The target, a DksA/TraR C4-type zinc finger domain protein from an Actinomycetes bacterium: MNNKHLKEFKDRLAIEKNRLEKELRLISKDSLEKSQSEMSGEHGYEDNAADMATTTFERERDESLVWNIKDMLNKINDSLSRIKEGTYGICSDCSQEISIERLEAIPYAENCLRCQSKKT

The starting design, a 63-residue minibinder: SFSKEEEKVAIAAEVLDQRAKISLGKEGRYLYKEAIEYVKNGLLSEESKKELIKYYEEQIKKL

This is the structural model for those sequences.
């Protein structure tokens, strides 16, 4: 893999990182605004039970989404570190090269297709 | 080892899975359904198809 390809992957990873960090901030802001509204009593006493069940479902869904975004950010940061260290594109499990086709589709891939398929 | 066509199918399905994991509700379910179709129509072993489809169907239930 040449230096031109490494720069392209680095730039794509940086763009994706910024996008996901922005998404995470938007989720956190929305959750805070909903909590402030609920504490202010904008929801009447009459319909609290149904609203509380819906709010609980949304909270658990949002927590799962946040976890998945953070997990993806960790992989992106690890990939950026590997570019800096000179180990980008090497499968972390078997040390074989990750195909360029796989990296072009998933720049933060840490494993070759074979090793990744074993994890599913 | 994977043929070029098998790799292409597996990569496309994985991209859809990764996008679905960060998507809400209806959009996430749509993406996993697309992943199932890619796997069903792709050149993969029947055992691999079965395992991947089962995984994607379980993810849809969580959304």
């Amino acid at each position: 893999m040449n230096n031109k390809h490494l720069k392209e992957f680095k730039d794509r990873l940086a763009i994706e990182k910024n996008r996901l960090e922005k998404e995470l901030r938007l989720i956190s802001k929305d959750s805070l605004e909903k909590s402030q509204s609920e504490m202010s009593g904008e929801h009447g006493y009459e319909d609290n039970a149904a609203d509380m069940a819906t709010t609980t479902f949304e909270r658990e869904r949002d927590e799962s989404l946040v976890w998945n975004i953070k997990d993806m950010l960790n992989k992106i940061n690890d990939s950026l570190s590997r570019i800096k260290e000179g180990t980008y594109g090497i499968c972390s499990d078997c040390s074989q090269e990750i195909s360029i086709e796989r990296l072009e589709a998933i720049p933060y891939a840490e494993n070759c297709l074979r090793c990744q398929s074993k994890k599913t | 080892s994977f043929s070029k066509e098998e790799e292409k199918v597996a990569i496309a399905a994985e991209v859809l899975d990764q996008r679905a994991k960060i998507s809400l509700g209806k959009e996430g379910r749509y993406l996993y359904k697309e992943a199932i179709e890619y796997v069903k129509n792709g050149l993969l072993s029947e055992e691999s198809k079965k395992e991947l489809i089962k995984y994607y169907e379980e993810q849809i239930k969580k959304l």

The site ran from target Arg102, Ile106, Tyr108 and Leu113 to a helical patch around Leu65, Asn68 and Met72, with the binder's first helix spanning both. All structures and binding effects here were computed, and none was tested at the bench. Each mutant was made from the best design so far, called the parent.

## Mutant 1

Introducing tyrosine in place of Phe2 and valine in place of both Glu7 and Ile22 was predicted to lower binding sharply. In the parent, Phe2 and Glu7 lay against target Leu113, and Ile22 against target Asn68, Ile69 and Met72. The shorter valine may have underfilled that patch, but the mutant could not be placed reliably.

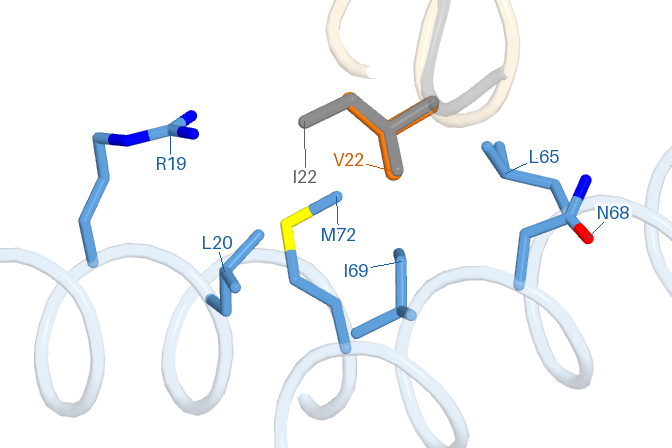
Valine (orange) in place of Ile22 (gray), with target residues including Asn68, Ile69 and Met72 in blue. In every panel, a dashed line is a polar contact in that particular model; a bond that most other predictions lack is treated as absent in the text.

## Mutant 2

Glutamate in place of Ser48, with lysine in place of Glu51, greatly strengthened predicted binding. Neither third-helix position had engaged the target steadily. Now Lys51 hydrogen-bonded to the backbone of target Ser117 and rested against Thr120, while Glu48 grazed Ser117. Lysine can donate a hydrogen bond to a backbone carbonyl, which glutamate cannot, so it plausibly contributed. This became the parent.

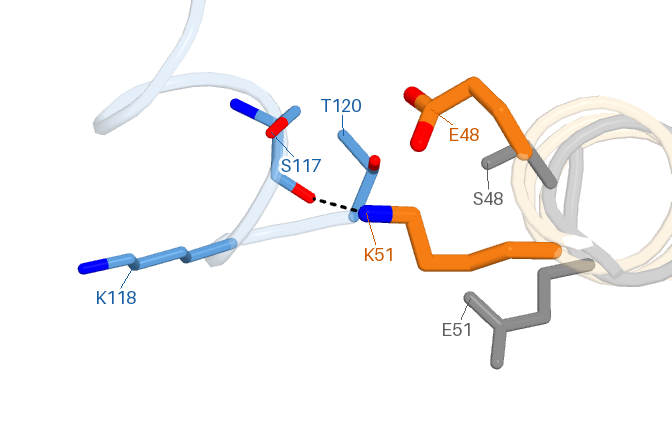
Lysine in place of Glu51 and glutamate in place of Ser48, near target Ser117, Lys118 and Thr120.

## Mutant 3

With leucine in place of Ala12 and glutamine in place of Glu34, the design was expected to come out behind the parent. Neither position, on the first and second helices respectively, had a steady target contact before or after. Binder Lys51 lost its packing against target Thr120, for no evident reason.

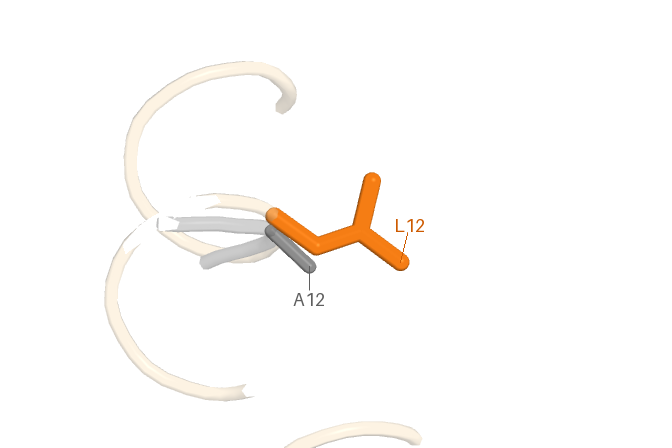
Leucine in place of Ala12, with no target residue close enough to draw.

## Mutant 4

In silico, affinity declined with methionine in place of Lys21, glycine in place of Leu24 and leucine in place of Tyr56. Met21 kept the backbone hydrogen bond to target Asn68, and position 56 stayed off the interface. Glycine gave up a light contact with target Arg61 and may have loosened its loop. Binder Gln18 also lost its hydrogen bond to target Tyr108.

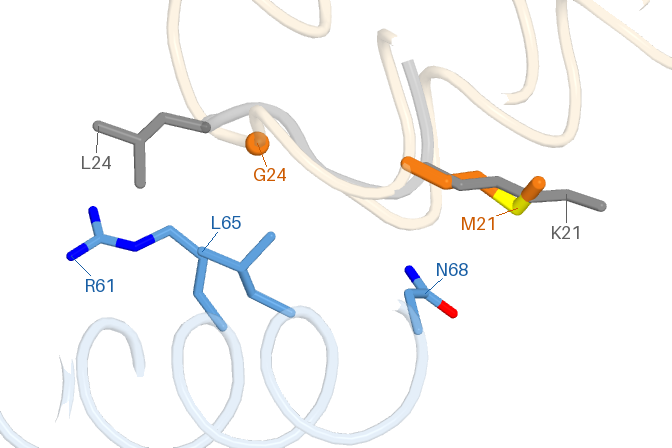
Methionine in place of Lys21 and glycine in place of Leu24, near target Arg61, Leu65 and Asn68.

## Mutant 5

Introducing leucine in place of Glu14 and histidine in place of Glu48 lowered modelled binding steeply, leaving no dependable pose. Glu14, midway along the first helix, had formed a salt bridge with target Arg102 and leaned on Ile106. Leucine cannot pair with that charge, a likely cost.

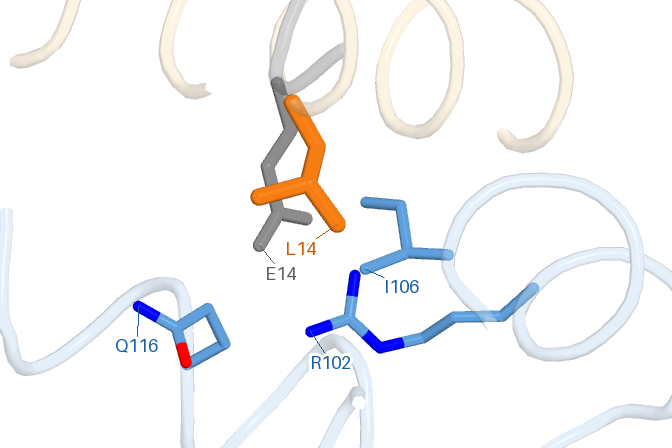
Leucine in place of Glu14, laid onto the parent's pose beside target Arg102, Ile106 and Gln116.

## Mutant 6

Leucine in place of both Ser1 and Phe2, plus histidine in place of Gln18, greatly weakened predicted binding. His18 kept the hydrogen bond to target Tyr108 and added packing there and on Ile106. However, Leu2 held target Leu113 without reaching Ser117, and binder Lys51 moved its hydrogen bond from the backbone of target Ser117 to that of Thr120. Those losses may have outweighed the extra packing.

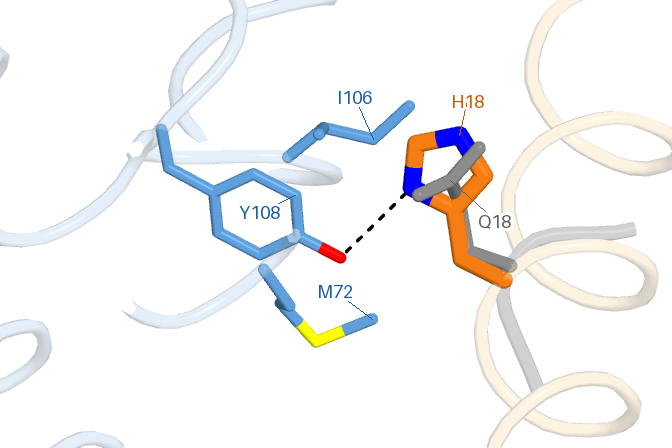
Histidine in place of Gln18, near target Met72, Ile106 and Tyr108.

## Mutant 7

Serine in place of Glu14, with isoleucine in place of Leu24, was expected to finish far behind the parent. No convincing complex emerged. Leu24 had only brushed target Arg61 and Leu65, so the likelier culprit was the short, neutral serine, which cannot form a salt bridge with target Arg102.

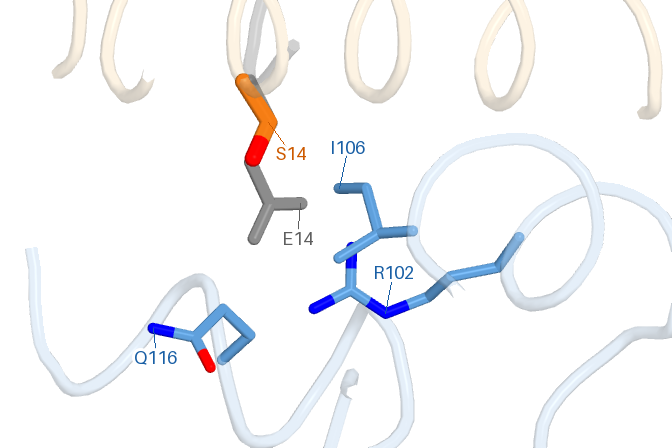
Serine in place of Glu14, near target Arg102, Ile106 and Gln116.

## Mutant 8

Computed affinity fell far below the parent's with valine in place of Ala10, tyrosine in place of Val15 and leucine in place of Lys51. Val10 met target Leu113 more loosely than alanine had, while Tyr15 stayed against target Ile106. Leu51, lacking an amine, let go of target Ser117 and Thr120, and binder Gln18 lost its bond to target Tyr108. A new salt bridge from binder Arg19 to target Glu16 apparently could not compensate.

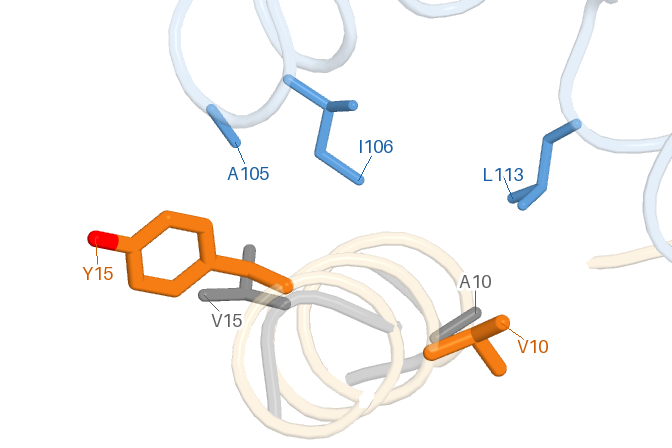
Tyrosine in place of Val15 and valine in place of Ala10, near target Ala105, Ile106 and Leu113.

## Mutant 9

Introducing glutamine in place of Phe2, isoleucine in place of Lys21 and leucine in place of Lys51 was predicted to cut binding severely. The old side chains had met target Leu113, Asn68, Ser117 and Thr120, so both ends of the interface changed together. With the pose uncertain, the blame could not be divided.

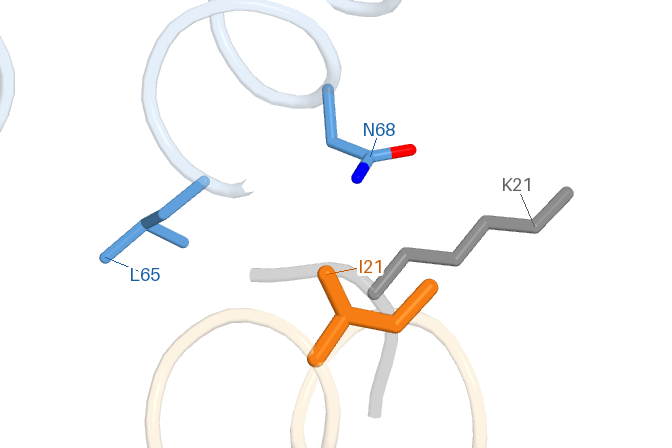
Isoleucine in place of Lys21, near target Leu65 and Asn68.

## Mutant 10

Alanine in place of Glu7, aspartate in place of Glu14 and arginine in place of Tyr30 strengthened modelled binding. Asp14 kept the salt bridge to target Arg102 and the contact with Ile106. Ala7 gave up a hydrogen bond to target Ser99 and most contact with Leu113, but removed a negative charge near target Glu101, possibly easing repulsion. Arg30 stayed off the interface. Binder Ile11 and Val15 gained packing against target Leu113 and Ala105 respectively, and Glu48 hydrogen-bonded to target Ser117. This became the parent.

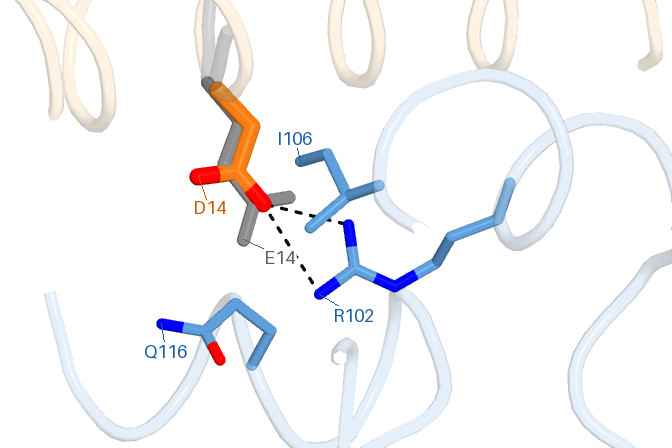
Aspartate in place of Glu14, near target Arg102, Ile106 and Gln116.

## Mutant 11

With leucine in place of Tyr38 and lysine in place of Leu43, the design was expected to come out ahead of the parent. These positions, in the second helix and the following loop, had no steady target contact before or after, so contacts did not explain the gain. Both mutations were carried forward.

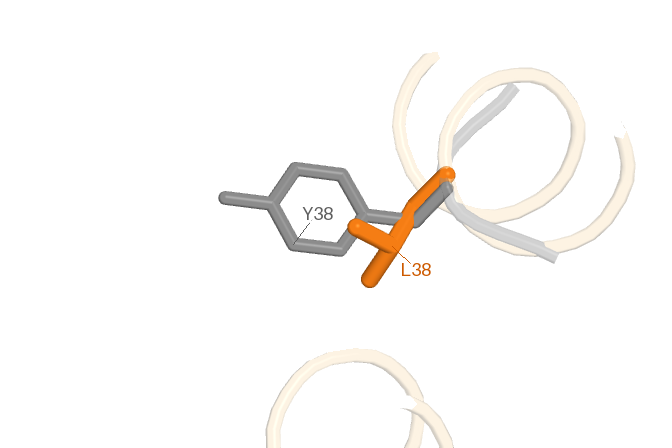
Leucine in place of Tyr38, with no target residue near enough to show.

## Mutant 12

In silico, affinity dropped with alanine in place of Glu48 and valine in place of Leu52. Ala48 lost the hydrogen bond to target Ser117, and Val52 lost a glancing contact with target Thr120. Binder Lys51 also lost a hydrogen bond to Ser117, suggesting that the longer neighbours had helped seat the third helix.

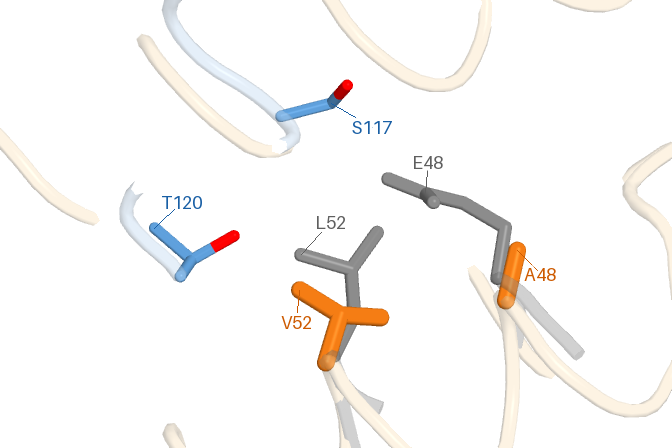
Alanine in place of Glu48 and valine in place of Leu52, near target Ser117 and Thr120.

## Mutant 13

Introducing methionine in place of Phe2, leucine in place of Lys21 and phenylalanine in place of Ser23 lowered predicted binding drastically, and the pose was unresolved. Phe2 had covered target Leu113 and Ser117, Lys21 had held target Asn68, and Ser23 had skimmed target Leu65. Losing the ring at position 2 or crowding the loop at 23 could each have hurt.

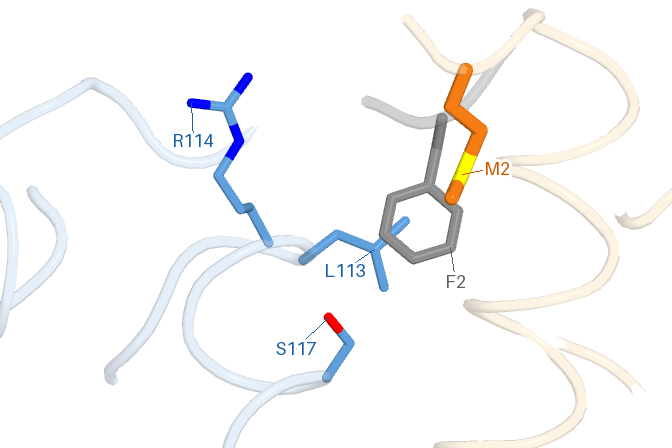
Methionine in place of Phe2, near target Leu113, Arg114 and Ser117.

## Mutant 14

Glutamate in place of Phe2, with leucine in place of Gln18, greatly weakened computed binding. Glu2 left target Leu113 and Ser117, as might be expected of a charge facing a leucine. Leu18 settled against target Ile106 and Tyr108, which Gln18 only grazed in this parent, but the binder shifted and its Val15 lost target Ala105.

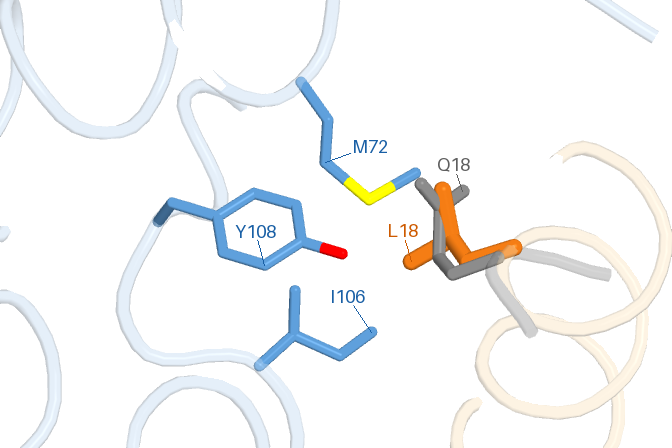
Leucine in place of Gln18, near target Met72, Ile106 and Tyr108.

## Mutant 15

Leucine in place of Ala10, with methionine in place of Lys21, was expected to come out about level with the parent. Leu10 touched target Leu113 more lightly, while binder Gln18 regained its bond to target Tyr108. Met21 preserved the packing and backbone hydrogen bond at target Asn68, suggesting that lysine's charge was dispensable. The parent was kept.

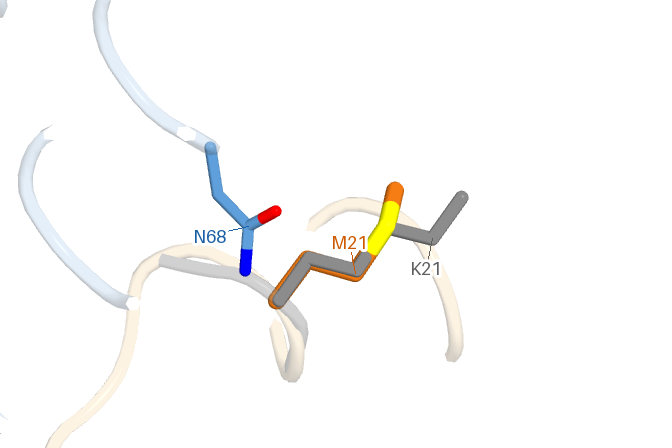
Methionine in place of Lys21, beside target Asn68.

## Mutant 16

Modelled affinity declined sharply with valine in place of Phe2, tyrosine in place of Ser23 and leucine in place of Lys51. No trustworthy pose remained. Phe2 and Lys51 had both engaged target Ser117, so replacing them may have released that end, though added bulk near target Leu65 could also have mattered.

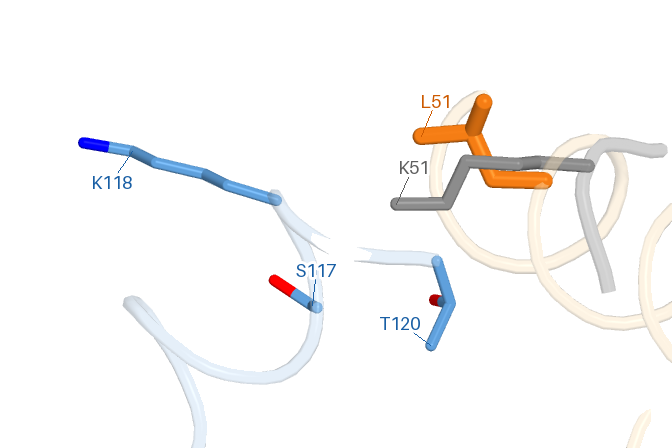
Leucine in place of Lys51, near target Ser117, Lys118 and Thr120.

## Mutant 17

Introducing leucine in place of Ala10 and arginine in place of Ile22 was predicted to leave binding roughly intact. Leu10 stayed against target Leu113. Arg22 kept target Met72 but traded Asn68 and Ile69 for target Leu20 and salt bridges with target Glu16 and Glu23. Binder Gln18 also engaged target Ile106 and Tyr108. Gains and losses seemed to balance, and the parent stayed.

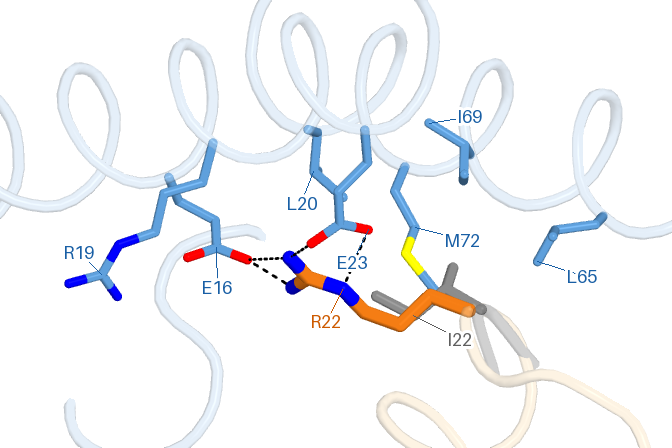
Arginine in place of Ile22, near target Glu16, Leu20, Glu23 and Met72.

## What the predictions favored

The best design was mutant 11, predicted to bind far better than the start: SFSKEEAKVAIAADVLDQRAKISLGKEGRRLYKEAIELVKNGKLSEEEKKKLIKYYEEQIKKL

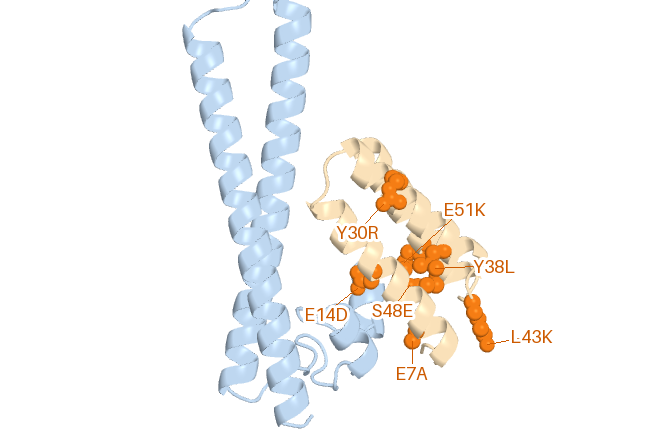
The final complex, with the target pale blue, the binder pale orange and side chains that differ from the start as orange spheres.

Mutations always came in groups, so preferences at single positions are inferences. Along the binder's first helix, the predictions favored an acid at 14 for target Arg102, and nonpolar residues at 10, 11 and 15 around target Leu113, Ala105 and Ile106. A small neutral residue at 7 appeared to suit the neighbourhood of target Glu101. Position 21 accepted lysine or methionine against target Asn68, while 22 accepted isoleucine for packing or arginine reaching the target's nearby acids.

Around target Ser117, the predictions favored Phe2 for packing, with Glu48 and Lys51 for hydrogen bonds. Every mutant that replaced Phe2, removed the acid at 14 or put leucine at 51 was predicted to bind far worse, making those the main changes to avoid.